A binder for this site on an actinomycete protein containing a bacterial pleckstrin homology domain has to cover exposed hydrophobic side chains while satisfying the polar groups among them: a strand edge, several arginines and the start of a short helix.

Target sequence: MQGKVVMMATIDIADGGVRVRFSSWERLAVWRDEVVVPSSAIKAVELVEEPVRRTRGGRAGVLISGVLKVGYWGLGTGTRQLVSARRGVPGLRIEIDRAVAGLPFDEVLVSAPNAADLVGVLV

Starting minibinder, 69 residues: QELPIEAIMPGPGMSPFQRELFFRLAAVAAQSRVTDENFDSFLEMLDREGARILRESQAAERRMRALFQ

A model of the two together, with the target as the first chain:
Amino acid sequence: MQGKVVMMATIDIADGGVRVRFSSWERLAVWRDEVVVPSSAIKAVELVEEPVRRTRGGRAGVLISGVLKVGYWGLGTGTRQLVSARRGVPGLRIEIDRAVAGLPFDEVLVSAPNAADLVGVLV
Amino acid sequence: QELPIEAIMPGPGMSPFQRELFFRLAAVAAQSRVTDENFDSFLEMLDREGARILRESQAAERRMRALFQ
């Protein structure tokens, strides 16, 4: 049992789309229990080795530099990022059509140990 | 090695209620000395406190009830 990879957001496939579920403390930072991105709203999915390094612009949330980012990034850049990223854990970058998804952000950056498996299913 | 918390900032779209709950979590986090050795335990503690905050707020909200979030 790998119980030490705890308190992370999880990513699941849901009806050809993506569901991101946040841990309890993360929900206070992003003020969502989960995000569901329907397949019709997914513009791109990319496996990223170090999601913590892919954030841009201003931020709101929790930041431990180079280690942990949970919240929103992209303030002032015209592209809003929803982020739950941890050092040493690869993740997904999911580019979103905001209007189709009904979401207030354009991109999700989420660390998930199974990211490589997920990208293979979604692409 | 110590892992300093560089930012704990509420989102610009948070309501006053949401900001209050976020700051309660932030107060718990800010009192912690985070290191490489205790990082997982820190996240476990943070999640326990977050769950407690959410449970308490949802119970209070139900008693006074009207709106969806």

All structures and effects on binding described here were computed, and none was tested experimentally.

In the starting model, a short binder strand paired with the target's backbone around Leu63. The binder's first helix lay against target Trp25, Leu28, Ala29 and Trp31, while its second ran from target Val67 and Leu68 past Met7 to Ser24 and Leu28.

## Variant 1: M9Q/L43Y

When M9Q/L43Y was made, predicted binding went down. Binder loop residue 9 kept its backbone hydrogen bond to target Gly61. In the binder's second helix, Leu43 had touched target Met7 and Trp25; tyrosine added packing and hydrogen bonds, but nearby binder Asp47 lost bonds to target Ser23 and Trp25. Neither substitution could be blamed from this pair alone.

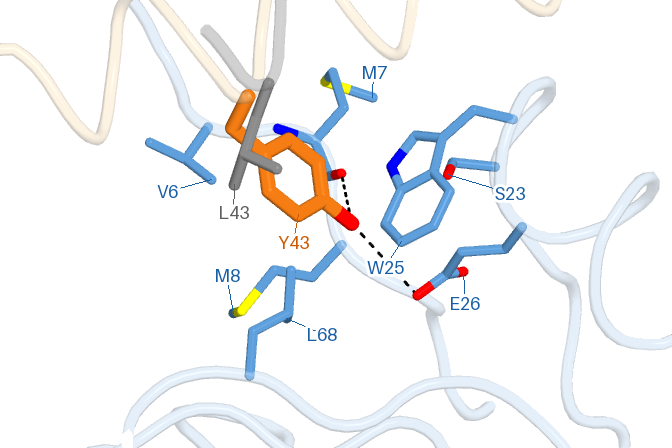
L43Y near target Met7, Trp25 and Glu26, with the old side chain gray, the new one orange and target residues blue. Dashes in these pictures mark polar contacts in a single prediction; the description keeps to bonds found in a majority of the models.

## Variant 2: F22D

F22D was predicted to weaken binding greatly. Phe22, in the binder's first helix, had rested on target Ala29, and with aspartate no reliable complex emerged. Putting a charge against this nonpolar patch was probably costly.

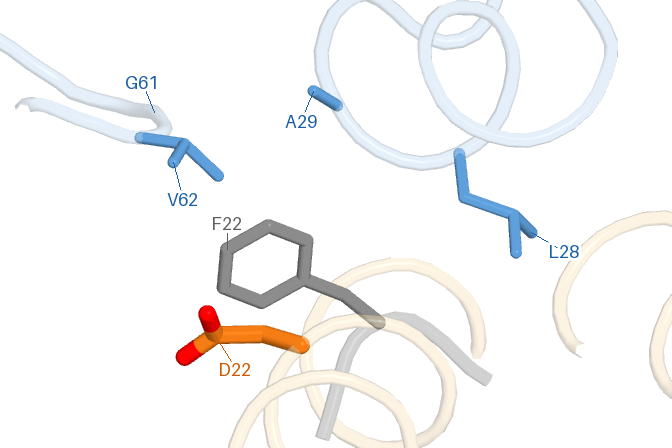
F22D overlaid on the earlier pose, near target Ala29 and Val62.

## Variant 3: L43K

Modeling of L43K indicated impaired binding. Lysine kept target Met7 and reached Met8, but left Trp25 and approached the positively charged Arg86. Repulsion and lost hydrophobic cover were plausible causes, and binder Asp47 again lost hydrogen bonds.

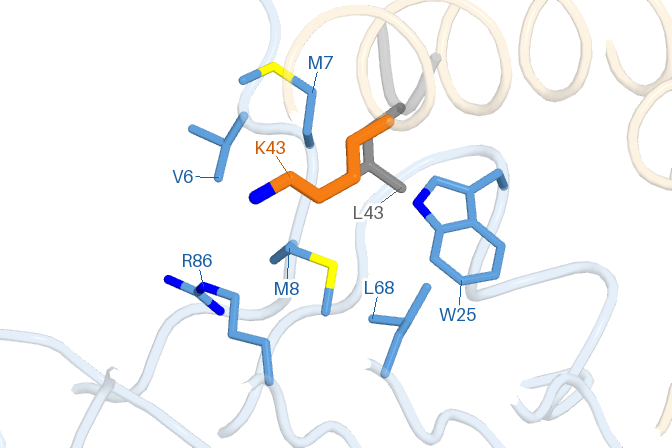
L43K beside target Met7, Trp25 and Arg86.

## Variant 4: L21F/F39G

For L21F/F39G, the predicted outcome was a large loss of affinity. Binder Leu21 had contacted target Leu28 and Trp31, while binder Phe39 had covered target Val67, Leu68 and Arg86. The variant could not be placed with confidence. Glycine may have stripped that cover and loosened the second helix, though crowding at position 21 was also possible.

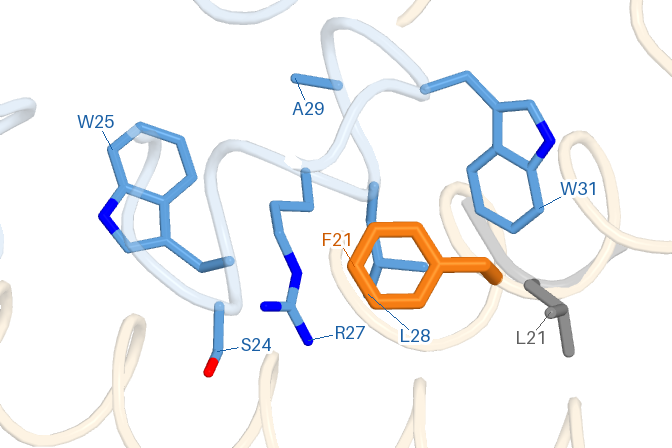
L21F overlaid on the earlier pose, near target Leu28 and Trp31.

## Variant 5: D47S

The D47S mutant was expected to bind about as well as the start. Binder Asp47 had hydrogen-bonded to target Ser23 and the backbone of Ser24 and Trp25. Serine made only a backbone hydrogen bond with target Ser24, but new contacts, including a salt bridge from binder Asp40 to target Arg86, may have compensated.

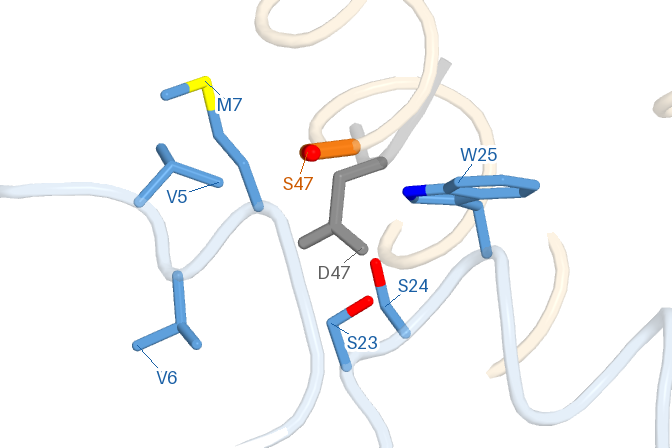
D47S beside target Ser23, Ser24 and Trp25.

## Variant 6: L43Y

With L43Y alone, predicted binding fell sharply. Tyrosine retained leucine's partners, reached target Met8 and Leu68, and hydrogen-bonded to target Glu26 and the Met7 backbone. These gains did not explain the loss; perhaps the site suited a smaller, nonpolar group. The milder decline in variant 1 suggested that M9Q had softened the penalty.

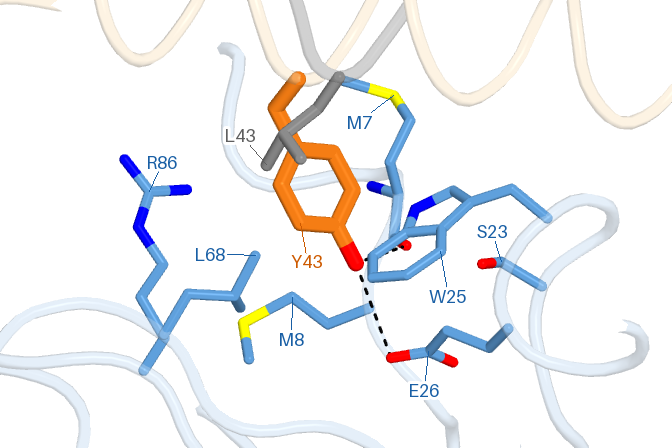
L43Y among target Met7, Trp25, Glu26 and Leu68.

## Variant 7: L3F/L25W

L3F/L25W was computed to weaken binding substantially. Binder Phe3 kept target Val67 and added Arg87, while the new first-helix tryptophan kept target Trp25 and Leu28 and added Val62. However, binder Ala7, Leu21 and Phe22 each lost a contact, as though added bulk had unseated them.

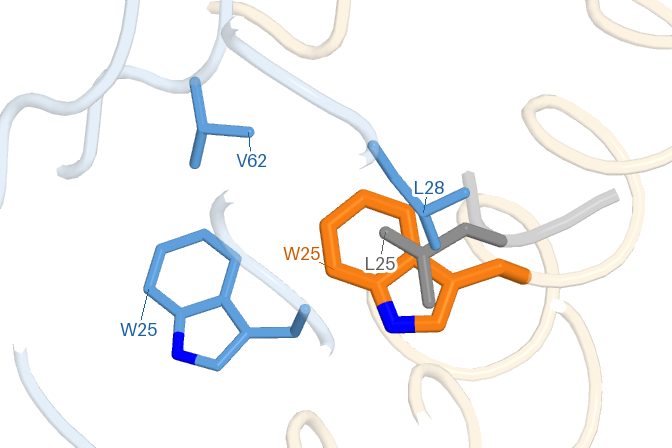
Binder L25W against target Trp25, Leu28 and Val62.

## Variant 8: D47E

The model for D47E showed improved binding. Glutamate preserved aspartate's hydrogen bonds and added one to the target's Ser24 side chain. Carboxylates suit the free backbone NH groups at the start of a helix, and the extra methylene probably improved the reach. This became the best design so far.

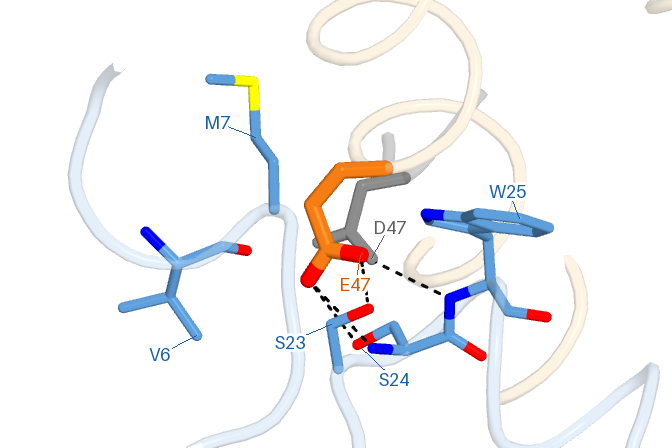
D47E at target Ser23, Ser24 and Trp25.

## Variant 9: V34M

For V34M, added to the Glu47 design, the prediction was a large loss of affinity. Binder loop residue Val34 had only grazed target Ile64, whereas methionine packed against it. That contact alone did not account for the decline.

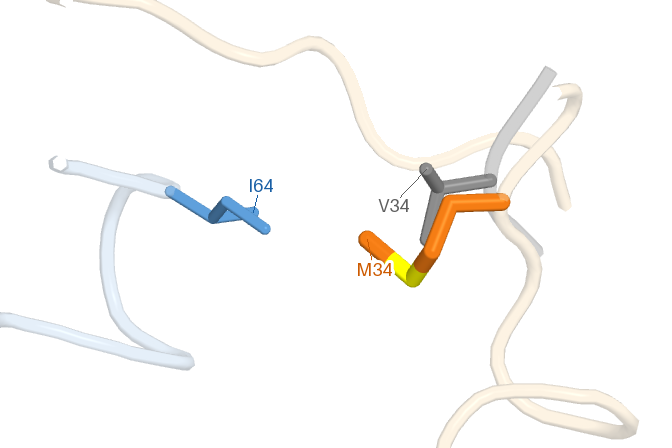
V34M beside target Ile64.

## Variant 10: Q18W

The Q18W mutant was expected to bind much like the best design so far. In the binder's first helix, tryptophan kept glutamine's contact with target Trp31 and added Leu28. Binder Phe22 lost touch with target Val62, possibly canceling any benefit, and Gln18 stayed.

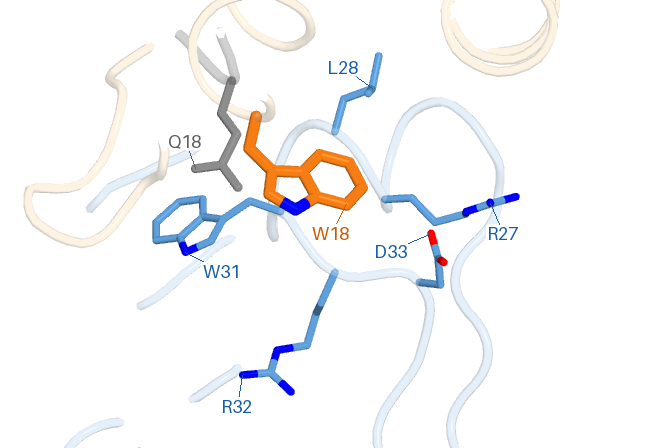
Q18W near target Leu28 and Trp31.

## Variant 11: L3F

When L3F was made alone, predicted binding stayed about level. This binder loop residue again added target Arg87 to its Val67 contact, and the substitution was not kept. Although the background now included Glu47, the result pointed to L25W as the likely liability in variant 7.

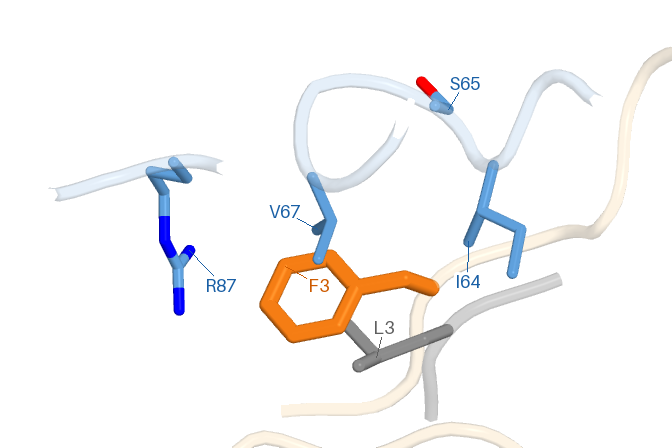
L3F beside target Val67 and Arg87.

## Variant 12: E47Y

E47Y was predicted to weaken binding. Tyrosine still touched target Met7, but glutamate's polar network gave way to a backbone hydrogen bond with target Ser24. A bulky neutral ring presumably could not cap the helix as the carboxylate had.

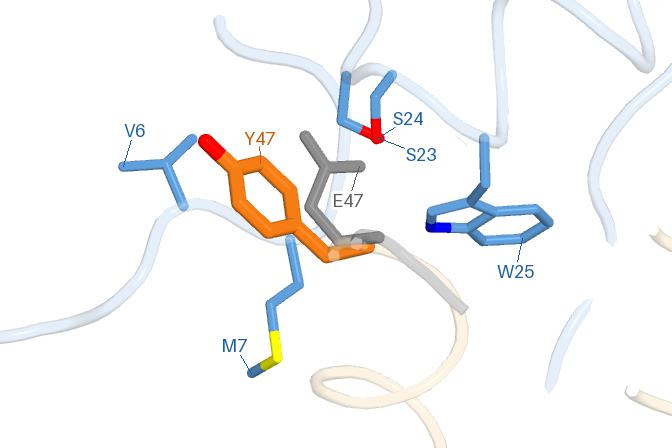
E47Y near target Met7, Ser23 and Ser24.

## Variant 13: V34L/E47D

Modeling of V34L/E47D indicated severely impaired binding. Binder Asp47 held the target backbone but lost the Ser23 and Ser24 side chains, while binder Leu34 pressed on target Ile64. Since the loss exceeded the earlier gain from glutamate, leucine probably contributed, echoing methionine at position 34.

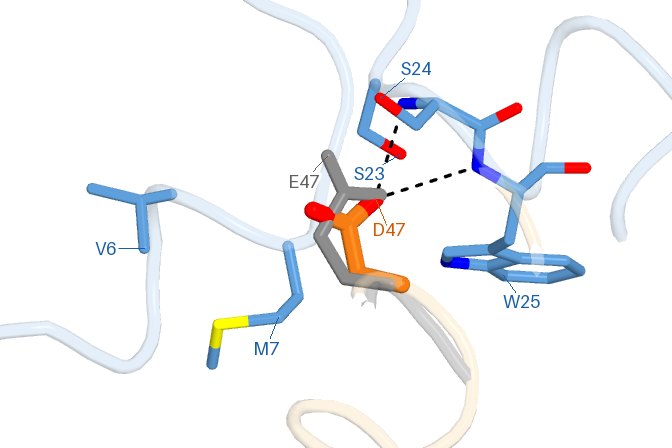
E47D beside target Ser23, Ser24 and Trp25.

## Variant 14: M14G

For M14G, the predicted outcome was a gain of affinity. Binder loop residue Met14 had merely brushed target Leu28 and Ala29. Glycine made little contact itself, but binder Met9 and Arg19 now packed against target Trp31, and binder Gln18 gained a backbone hydrogen bond with it. Glycine's flexibility may have let the loop settle around that ring. M14G was carried forward with D47E.

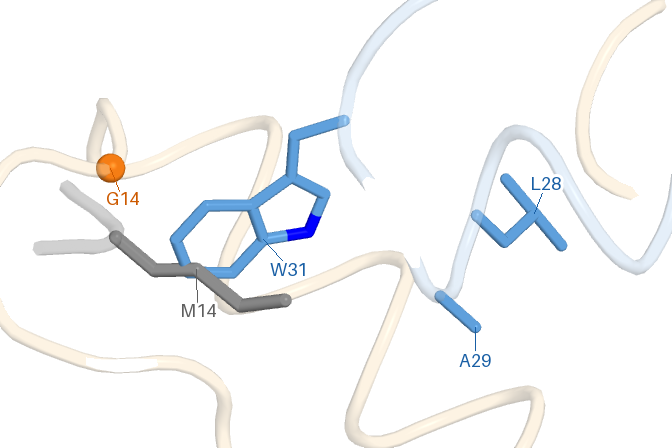
M14G near target Leu28, Ala29 and Trp31.

## Variant 15: E47D

The E47D mutant was expected to bind less avidly than this new best design. The shorter side chain lost the hydrogen bond to the target's Ser24 hydroxyl and contact with target Val5 and Val6, supporting the idea that reach mattered.

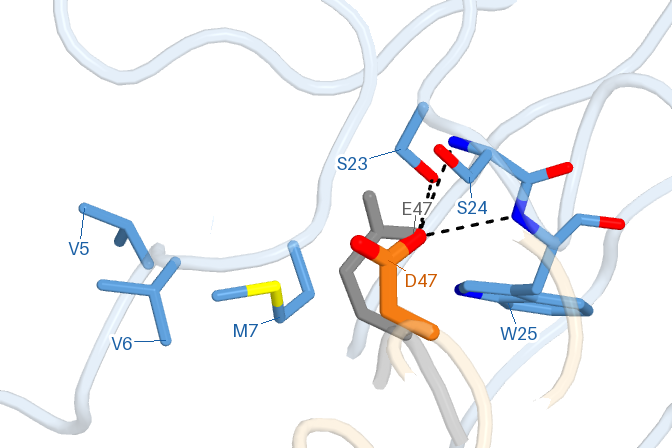
E47D among target Val5, Val6, Ser23 and Ser24.

## Variant 16: L43Y

With L43Y in the Gly14 and Glu47 background, predicted binding dropped steeply. Leucine had touched target Met7 and Leu68; tyrosine added hydrogen bonds to target Trp25 and the Met7 backbone. Binder Gln18, Glu44 and Glu47 each lost a contact, again suggesting that the ring was poorly accommodated.

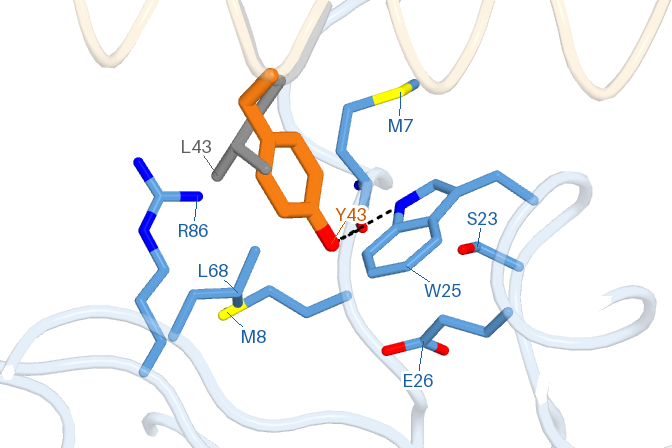
L43Y beside target Met7, Trp25 and Leu68.

## Variant 17: L21A/A29L

L21A/A29L was predicted to strengthen binding. Along the binder's first helix, Ala21 largely gave up leucine's contact with target Leu28, while Leu29 reached target Val62 from a position that had lacked a steady partner. Binder Pro4 and Pro10 gained contacts as Ile5 and Phe22 lost some. Redistributing hydrophobic bulk may have improved the fit, but neither substitution was tested alone. Both were kept.

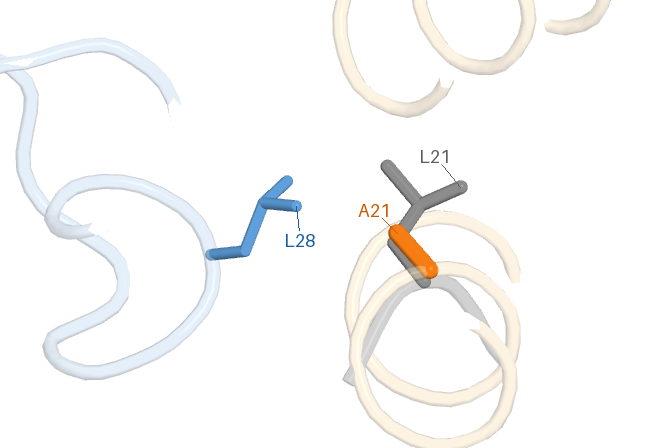
L21A beside target Leu28.

## What the target favored

The best design overall carried M14G/L21A/A29L/D47E, had a confidently modeled interface, and was predicted to bind far better than the start.

Final sequence: QELPIEAIMPGPGGSPFQREAFFRLAAVLAQSRVTDENFDSFLEMLEREGARILRESQAAERRMRALFQ

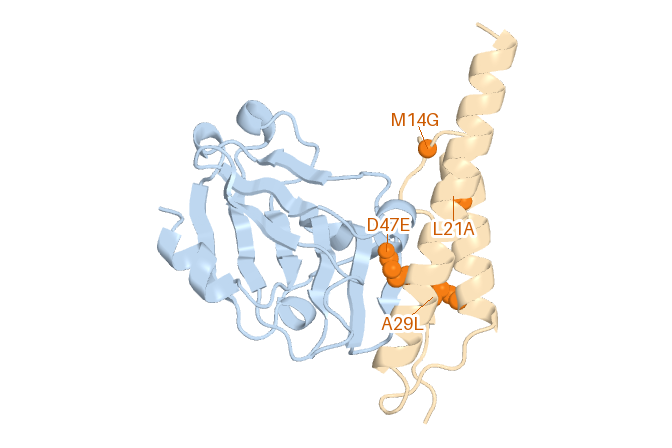
The final complex, with the target pale blue, the binder pale orange and side chains changed by M14G/L21A/A29L/D47E as orange spheres.

The predictions favored a hydrophobic core of well-matched sizes: binder Phe22 on target Ala29, Leu25 on target Trp25 and Leu28, Phe39 on target Val67 and Leu68, and Leu43 on target Met7, with binder Ala21 and Leu29 favored as a pair. Around it, binder Pro4, Glu6 and Ile8 paired with the target backbone, and binder Glu6, Asp36 and Asp40 met target arginines, although these positions were never varied. The models preferred glutamate at binder position 47, capping the target helix, and glycine at 14, near target Trp31.

They disfavored aspartate at binder position 22, lysine or tyrosine at 43, longer replacements for Val34 and probably tryptophan at 25, as well as the L21F/F39G pair. Extra contacts from a larger side chain were a poor guide to predicted affinity, especially when neighboring residues lost their own.